The starting design is an antibody Fv, a paired heavy and light variable domain, set against a cation transporter from a Candidatus Woesearchaeota archaeon. It does not sit in any well-defined way: the prediction cannot place it on the target with confidence. Every structure and every binding effect described here comes from computational models of the complex, with nothing measured in the lab.

The target sequence, which may be one domain of the protein, is: MKKVNIKIKGMHCPSCEILIQDILEETEGVKKAKVSLKTNSAEIEFDEKEVQLDYLKSLIRQEGYKIE

The starting design is: VH: QVQLLQSGAELVRPGSSVKISCKASGYTSKLARTHWVKQRPGQGLEWIGQIIIGYDLIHYNGNFRDKATLTADKSSSTAYMHLSSLTSEDSAVYFCARRDKKLGATAYWGQGTLVTVSA VL: DIQMTQSPASLSVSVGETVTITCRASENIGFNLIWYQQKQGKSPQLLVYATTNLADGVPSRFSGSGSGTQYSLKINSLQSEDFGSYYCQHRFDIDSTFGAGTKLEIK

The two are predicted to dock like this:
Amino acid sequence: MKKVNIKIKGMHCPSCEILIQDILEETEGVKKAKVSLKTNSAEIEFDEKEVQLDYLKSLIRQEGYKIE
Amino acid sequence: QVQLLQSGAELVRPGSSVKISCKASGYTSKLARTHWVKQRPGQGLEWIGQIIIGYDLIHYNGNFRDKATLTADKSSSTAYMHLSSLTSEDSAVYFCARRDKKLGATAYWGQGTLVTVSA
Amino acid sequence: DIQMTQSPASLSVSVGETVTITCRASENIGFNLIWYQQKQGKSPQLLVYATTNLADGVPSRFSGSGSGTQYSLKINSLQSEDFGSYYCQHRFDIDSTFGAGTKLEIK
């Protein structure tokens, strides 16, 4: 189980925050995700045996957001 | 399995508009997204944009931002594309497509809607 | 925008031959490459996703490969039902760009 915090650029509304959180939380291997518009970041707890961080990042990029 | 049924062919005059529908049957989710793709006769595929129905989030190819308007009706699982100010350049087959969540790819395609813009 | 350069634009080949179609991305897209097959008069159909994974029902004579900015679709022992057009697409970010396509014609 691994916990990371990643910075996300391009979130401009509450719908953006909720979308990213739902995408991450429905992904197998993700235990929880907290996405914050205020801090422009996502805190993700996931099982690295089931899902890789690079894959989770790709899901966010596909929605038009940038990751630092 | 998802099936996508598009509205029928349209013959319209320059300067007019058209609204194409894409009704999904089968699996539905608030994360469902519908992509729209243009194909002119004998030409390649051109991505128009996508709509994520449950979030009212819409993304356009910049080339289509003044041409296409995407909407959806959540209760009927139907996505719509409105094309305005039609010219002969808009004559094409228009496809809707849905992403398969597990594959991360557009695995489900509608049958296409032929739009012919003719004086 | 990420540009997809697909080659060749067209190819005339005989049944039984091996064909390779390439796509180059203007930026690193990782494993975010998709291949579609479109038979004349039909909707596109998913062929390969995530660069190498065959969609359900796709024959094993098809294979995808590549990484970074260069990707290939290979068809071993071409069959008559394989003619049509082939398109690559990236899904790295929001602007899901397609390659210009490759028309595969039977000689």

Heavy-chain residues carry the prefix H:, light-chain residues carry L:, and target residues have no prefix. Numbering runs sequentially along each chain. Each candidate is compared with the working design, the best one so far.

What does H:K30R/L:F31Q do? These positions lie in CDR-H1 and CDR-L1, and without a settled pose neither has known contacts. The pair is predicted to be tolerated, with no real gain, and is not kept. H:R30 forms a salt bridge with D22 on a target helix, while L:Q31 finds no consistent partner. One charge pair is apparently too little to improve the design.

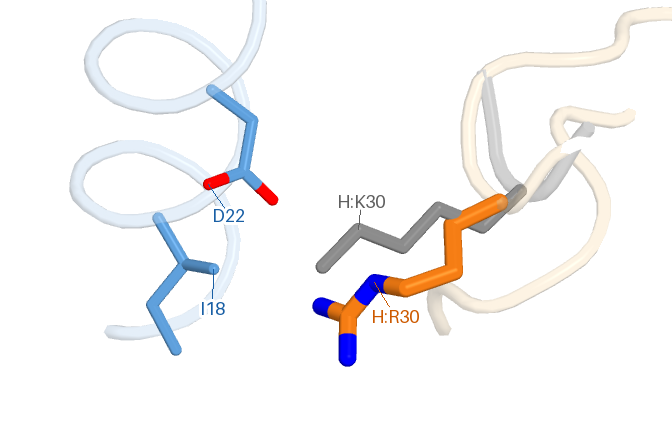
H:K30R near target I18 and D22, with the old side chain in gray, the new one in orange and target residues in blue. These views use one predicted model apiece and draw its polar contacts as dashes; the text goes by what most predictions agree on, which may be fewer bonds.

How does H:H59R fare in CDR-H2? The histidine has no defined contacts, and arginine brings greater length and a full positive charge. The mutation is expected to reduce affinity and is dropped. The pose remains uncertain, so no contact explains the loss.

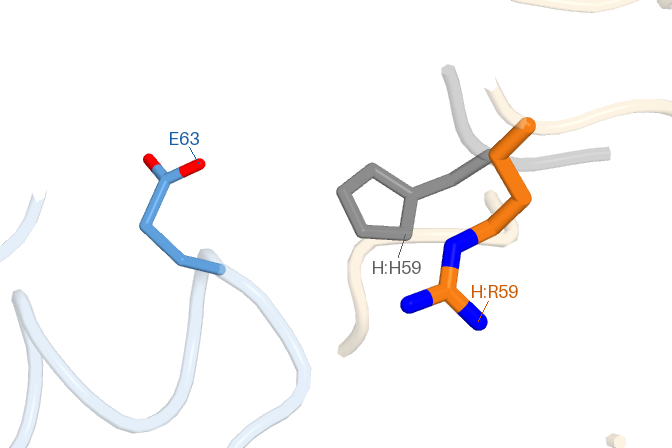
H:H59R shown with target E63.

What about L:F92D, which trades an aromatic ring in CDR-L3, also without a known partner, for a small acid? This is computed to be unfavorable. The antibody still has no reliable placement, leaving the cause open, and the phenylalanine stays.

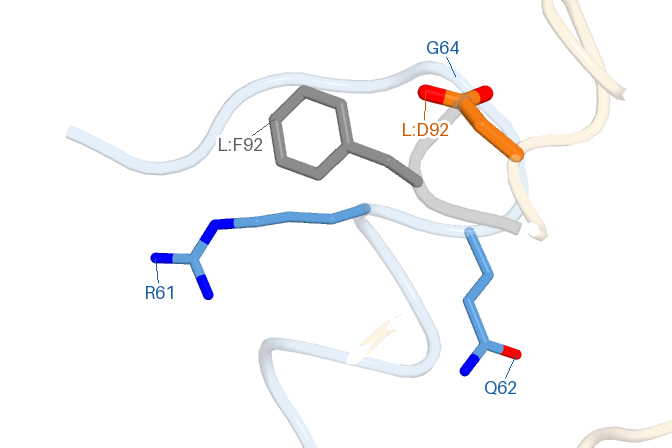
L:F92D with target R61, Q62 and G64, the old binder overlaid on the new pose.

What happens with H:Y55K? This CDR-H2 tyrosine likewise has no established contacts. Predicted affinity is essentially unchanged, and the mutation is set aside. H:K55 makes a salt bridge with D22, so a second position can reach this acid, again without a net benefit.

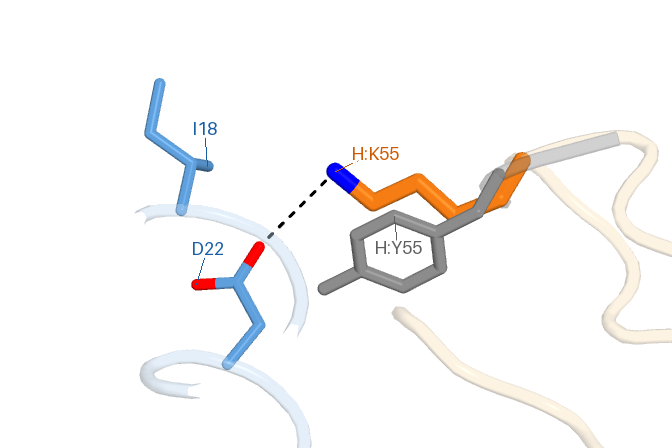
H:Y55K with target I18 and D22, the old binder overlaid on the new pose.

How do the two heavy-chain mutations H:L31E/H:H59Y play out? Neither the CDR-H1 leucine nor the CDR-H2 histidine has an assigned partner. Together the mutations are predicted to be damaging, and both are discarded. The pose stays unresolved. A glutamate could be repelled by the target's acidic residues, but its effect cannot be separated from that of the tyrosine.

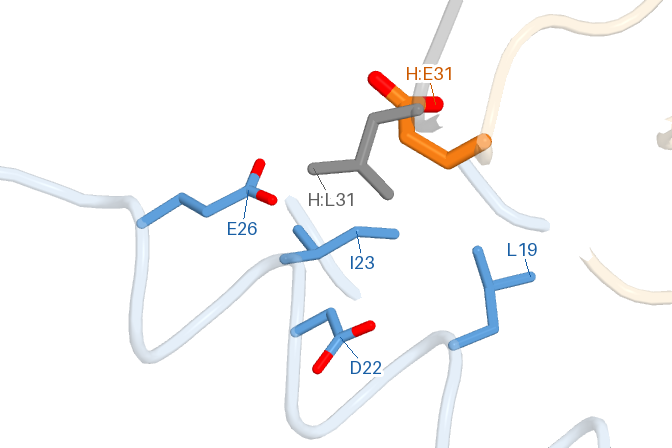
H:L31E with target L19, D22, I23 and E26.

What comes of changing two CDR-L3 neighbors with L:R91N/L:F92Y? The old arginine and phenylalanine have no dependable contacts. This candidate is expected to enhance affinity and becomes the working design. The antibody now has a defined pose, with L:N91 making a backbone hydrogen bond to Q62 and L:Y92 resting against R61. Removing a positive charge near the target's own arginine may help, although the credit belongs to the pair.

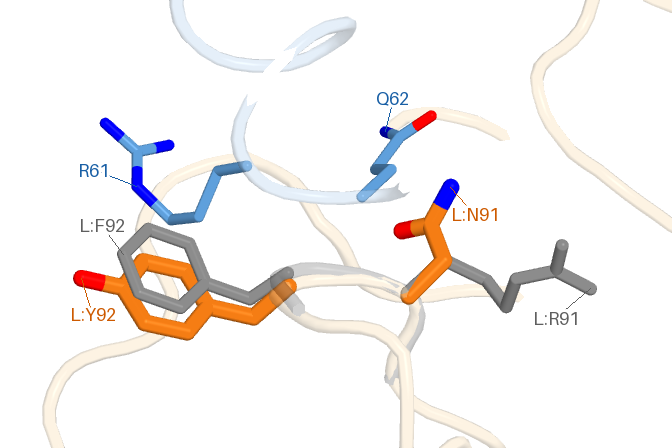
L:R91N/L:F92Y with target R61 and Q62.

What is the effect of H:R99S in CDR-H3, where the arginine hydrogen-bonds to Q62? The mutation is computed to be favorable and is carried forward. The serine makes no lasting target contact, but H:L57 now packs against S15. Removing a bulky charged side chain may let the antibody settle more comfortably, which would outweigh one lost hydrogen bond.

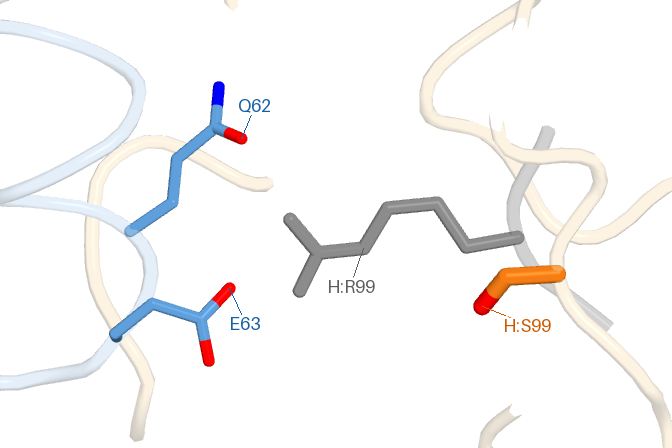
H:R99S with target Q62 and E63.

How does the interface respond to H:L31N/L:Y92N? The leucine lies against D22, I23 and E26, and the tyrosine against R61. The two asparagines are expected to reduce affinity, so neither is kept. H:N31 gains a hydrogen bond to E26, but L:N92 only grazes R61 and Q62, and H:Y55 loses its packing on D22. Small polar side chains probably cover too little surface, though either mutation could account for most of the loss.

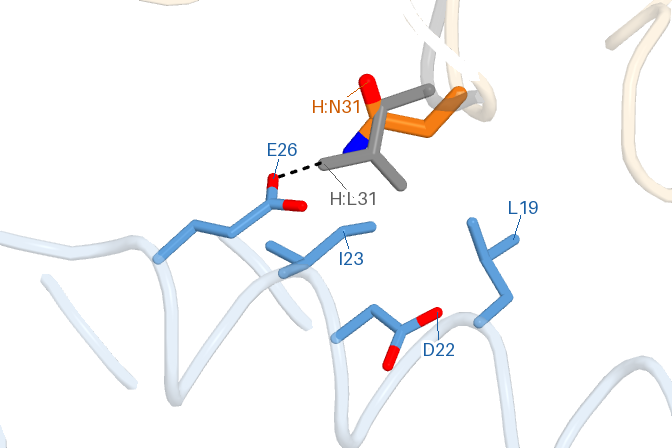
H:L31N with target L19, D22, I23 and E26.

And what does H:L31K do alone, replacing the same leucine over D22, I23 and E26? It is predicted to be tolerated, without displacing the working design. H:K31 forms a salt bridge with D22, while neighboring H:K30 loses its own bridge to that residue. The acid seems simply to swap partners.

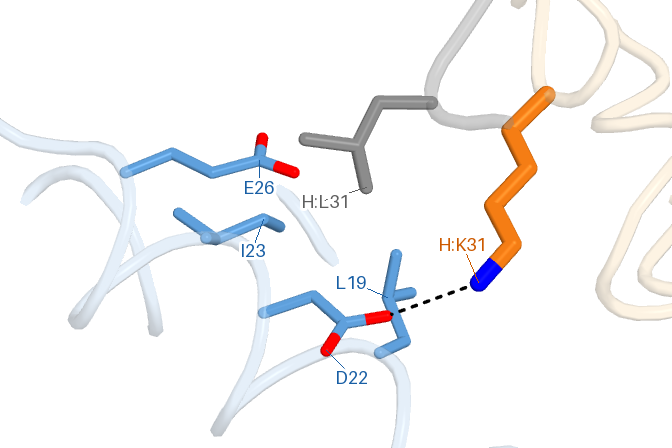
H:L31K with target L19, D22, I23 and E26.

What follows from L:N91Y? In the current working design, the asparagine only brushes Q62. The computed effect is neutral, and L:N91 remains. The tyrosine packs against Q62, but the salt bridge between H:K30 and D22 disappears, so the gain and the loss may cancel.

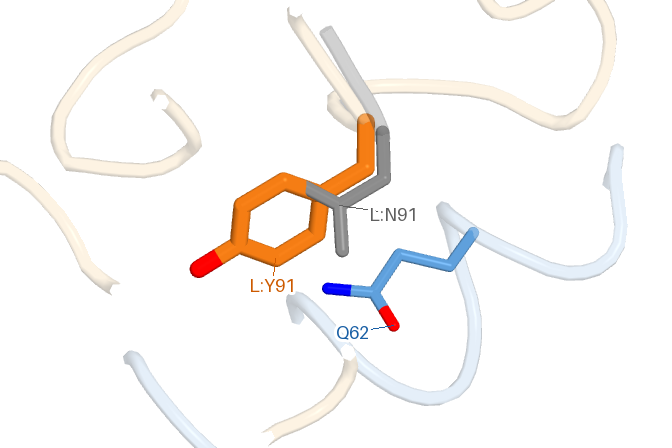
L:N91Y with target Q62.

Where does H:K101F lead? This CDR-H3 lysine forms a salt bridge with E26, which a phenylalanine cannot do. The mutation is predicted to be advantageous and joins the working design. The ring packs against I23, E26 and L59, spanning two helices. Covering this largely hydrophobic patch is probably worth more than a charge pair, since water competes for charged groups at a protein surface.

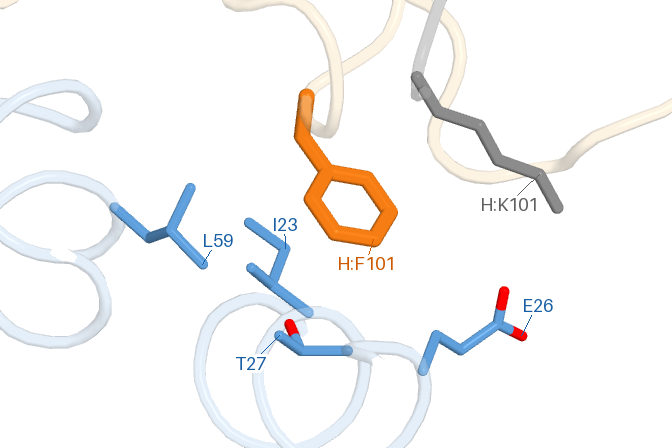
H:K101F with target I23, E26, T27 and L59.

What results from H:L57Y in CDR-H2, where the leucine packs on S15 and L19? Predicted affinity falls, and the leucine is retained. The tyrosine keeps contact with L19, reaches E63 and hydrogen-bonds to its backbone, and L:N91 regains its backbone hydrogen bond to Q62. These additions do not explain the decline. The contact with S15 is gone, however, so leucine may fit the start of that helix better.

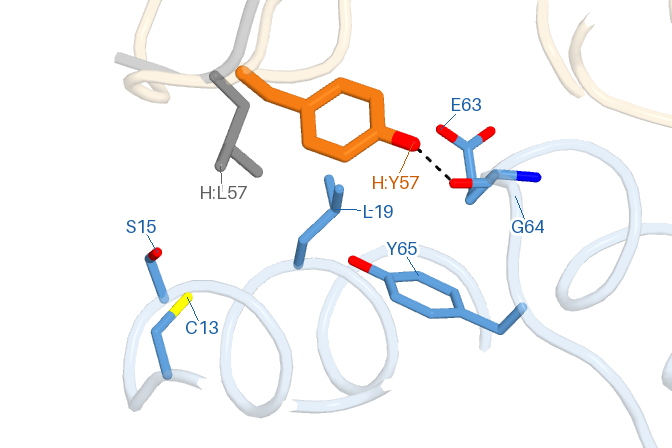
H:L57Y with target residues including S15, L19 and E63.

How does H:Y55T compare? The tyrosine now lies across I18, L19 and D22 and hydrogen-bonds to D22. Threonine is computed to be unfavorable and is not adopted. It has no stable contact with the target, and a new hydrogen bond from H:D56 to S15 does not compensate. Reach probably matters here: the long lysine tried earlier got to D22 and was tolerated, although that comparison was with a design lacking a settled pose.

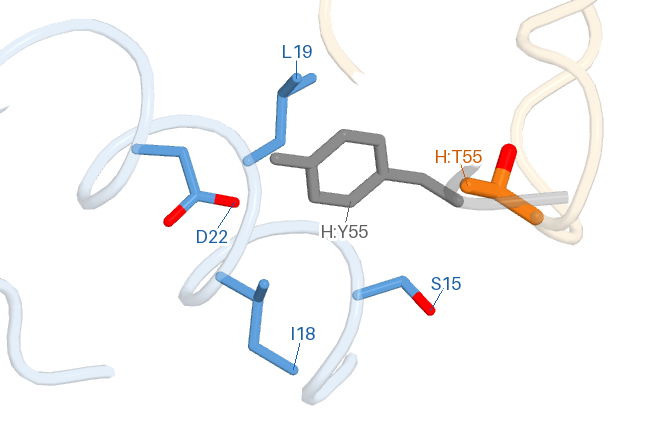
H:Y55T with target S15, I18, L19 and D22.

What difference does L:Y92F make, taking the hydroxyl off the ring that rests on R61? The mutation is expected to leave affinity about the same, and the tyrosine stays. Phenylalanine packs on R61 too, suggesting that the ring provides the contact. It also hints that position 91 mattered more in L:R91N/L:F92Y, though L:R91N was never tried alone.

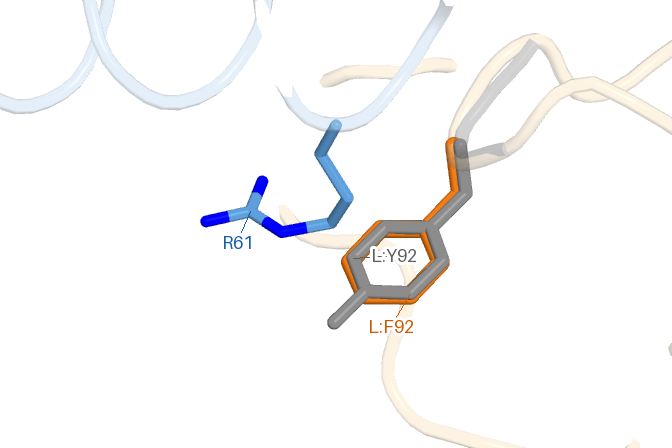
L:Y92F with target R61.

What happens when H:R33T/H:G104R removes an arginine from CDR-H1 and adds one to CDR-H3? H:R33 forms a salt bridge with E63, while H:G104 makes only glancing contact with Q62. The combination is expected to enhance affinity, and both mutations enter the working design. H:T33 has no persistent contact, but H:R104 packs on L59, hydrogen-bonds to Q62 and takes over the bridge to E63. H:F101 gives up its contact with L59. The new arginine appears better placed to use both its carbon chain and its charged tip, though the two mutations were only assessed together.

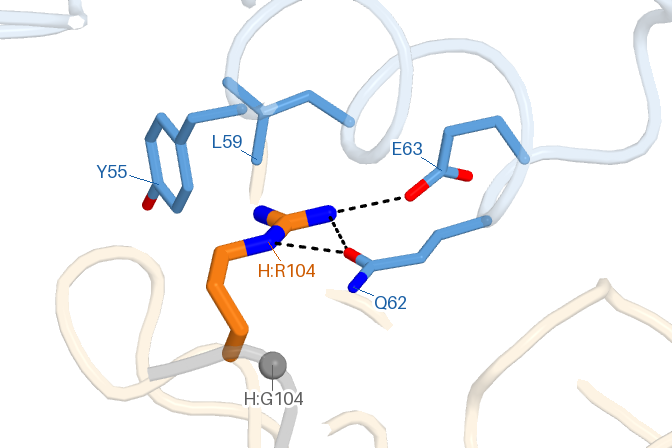
H:G104R with target Y55, L59, Q62 and E63.

How does L:Y92F behave in this updated background, with the tyrosine still against R61? Once more it is predicted to be tolerated, with no advantage, and it is not kept. The phenylalanine preserves the packing, again suggesting that the hydroxyl adds little.

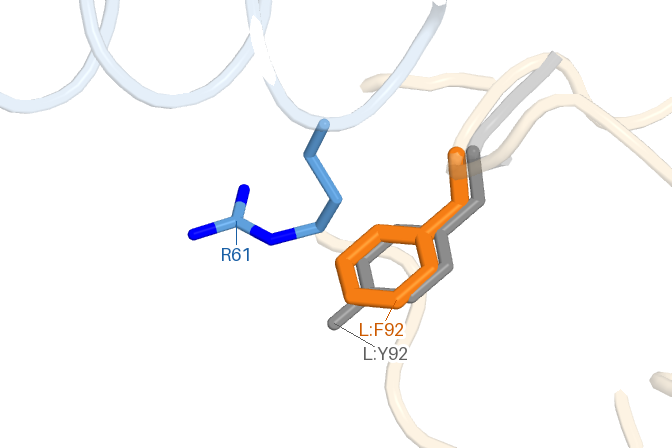
L:Y92F with target R61 in the updated working design.

The best design overall carries H:R33T/H:R99S/H:K101F/H:G104R and L:R91N/L:F92Y. It is predicted to bind far better than the starting design, and its interface is modelled with confidence.

Its sequence is: VH: QVQLLQSGAELVRPGSSVKISCKASGYTSKLATTHWVKQRPGQGLEWIGQIIIGYDLIHYNGNFRDKATLTADKSSSTAYMHLSSLTSEDSAVYFCARSDFKLRATAYWGQGTLVTVSA VL: DIQMTQSPASLSVSVGETVTITCRASENIGFNLIWYQQKQGKSPQLLVYATTNLADGVPSRFSGSGSGTQYSLKINSLQSEDFGSYYCQHNYDIDSTFGAGTKLEIK

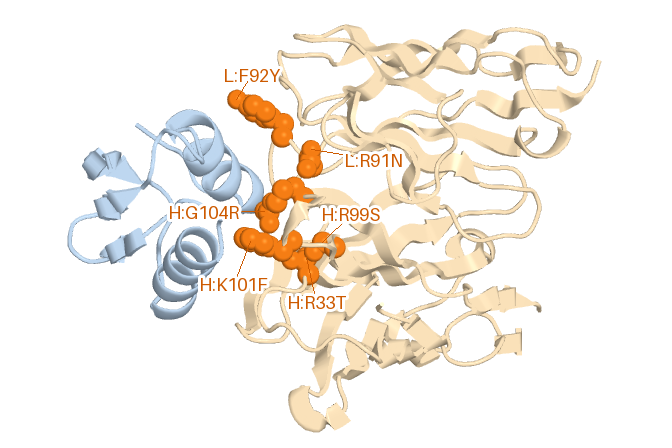
The whole final complex, with the target in pale blue, the binder in pale orange and side chains that differ from the start as orange spheres.

For this target, the predictions favor broad packing across the helices, supported by a few well-placed charges. Along the face from S15 to E26, H:L57 covers S15, C16 and L19, and H:I52 also rests on L19. H:Y55 spans I18, L19 and D22, with a hydrogen bond to D22 and a backbone hydrogen bond to S15. H:L31 packs on D22, I23 and E26, while H:K30 supplies the salt bridge to D22. Over I23 and E26, the models prefer an aromatic ring at H:101 to a lysine.

On the other helix, they favor arginine at H:104, paired with threonine at H:33, to engage L59, Q62 and E63. Either tyrosine or phenylalanine at L:92 suits R61. L:N32 adds a hydrogen bond to Q62, and L:I94 packs on E63 and G64. A small residue at H:99 is preferred to arginine, and the favored designs have an uncharged residue at L:91.

The predictions argue against shortening H:Y55 to threonine, enlarging H:L57 to tyrosine, or replacing both H:L31 and L:Y92 with asparagine. Aspartate at L:92, arginine at H:59 and H:L31E/H:H59Y also fare poorly, though only unsettled poses support those warnings. Extra positive charge aimed at D22 brings no computed gain, and a new hydrogen bond or salt bridge is best weighed against the packing it replaces.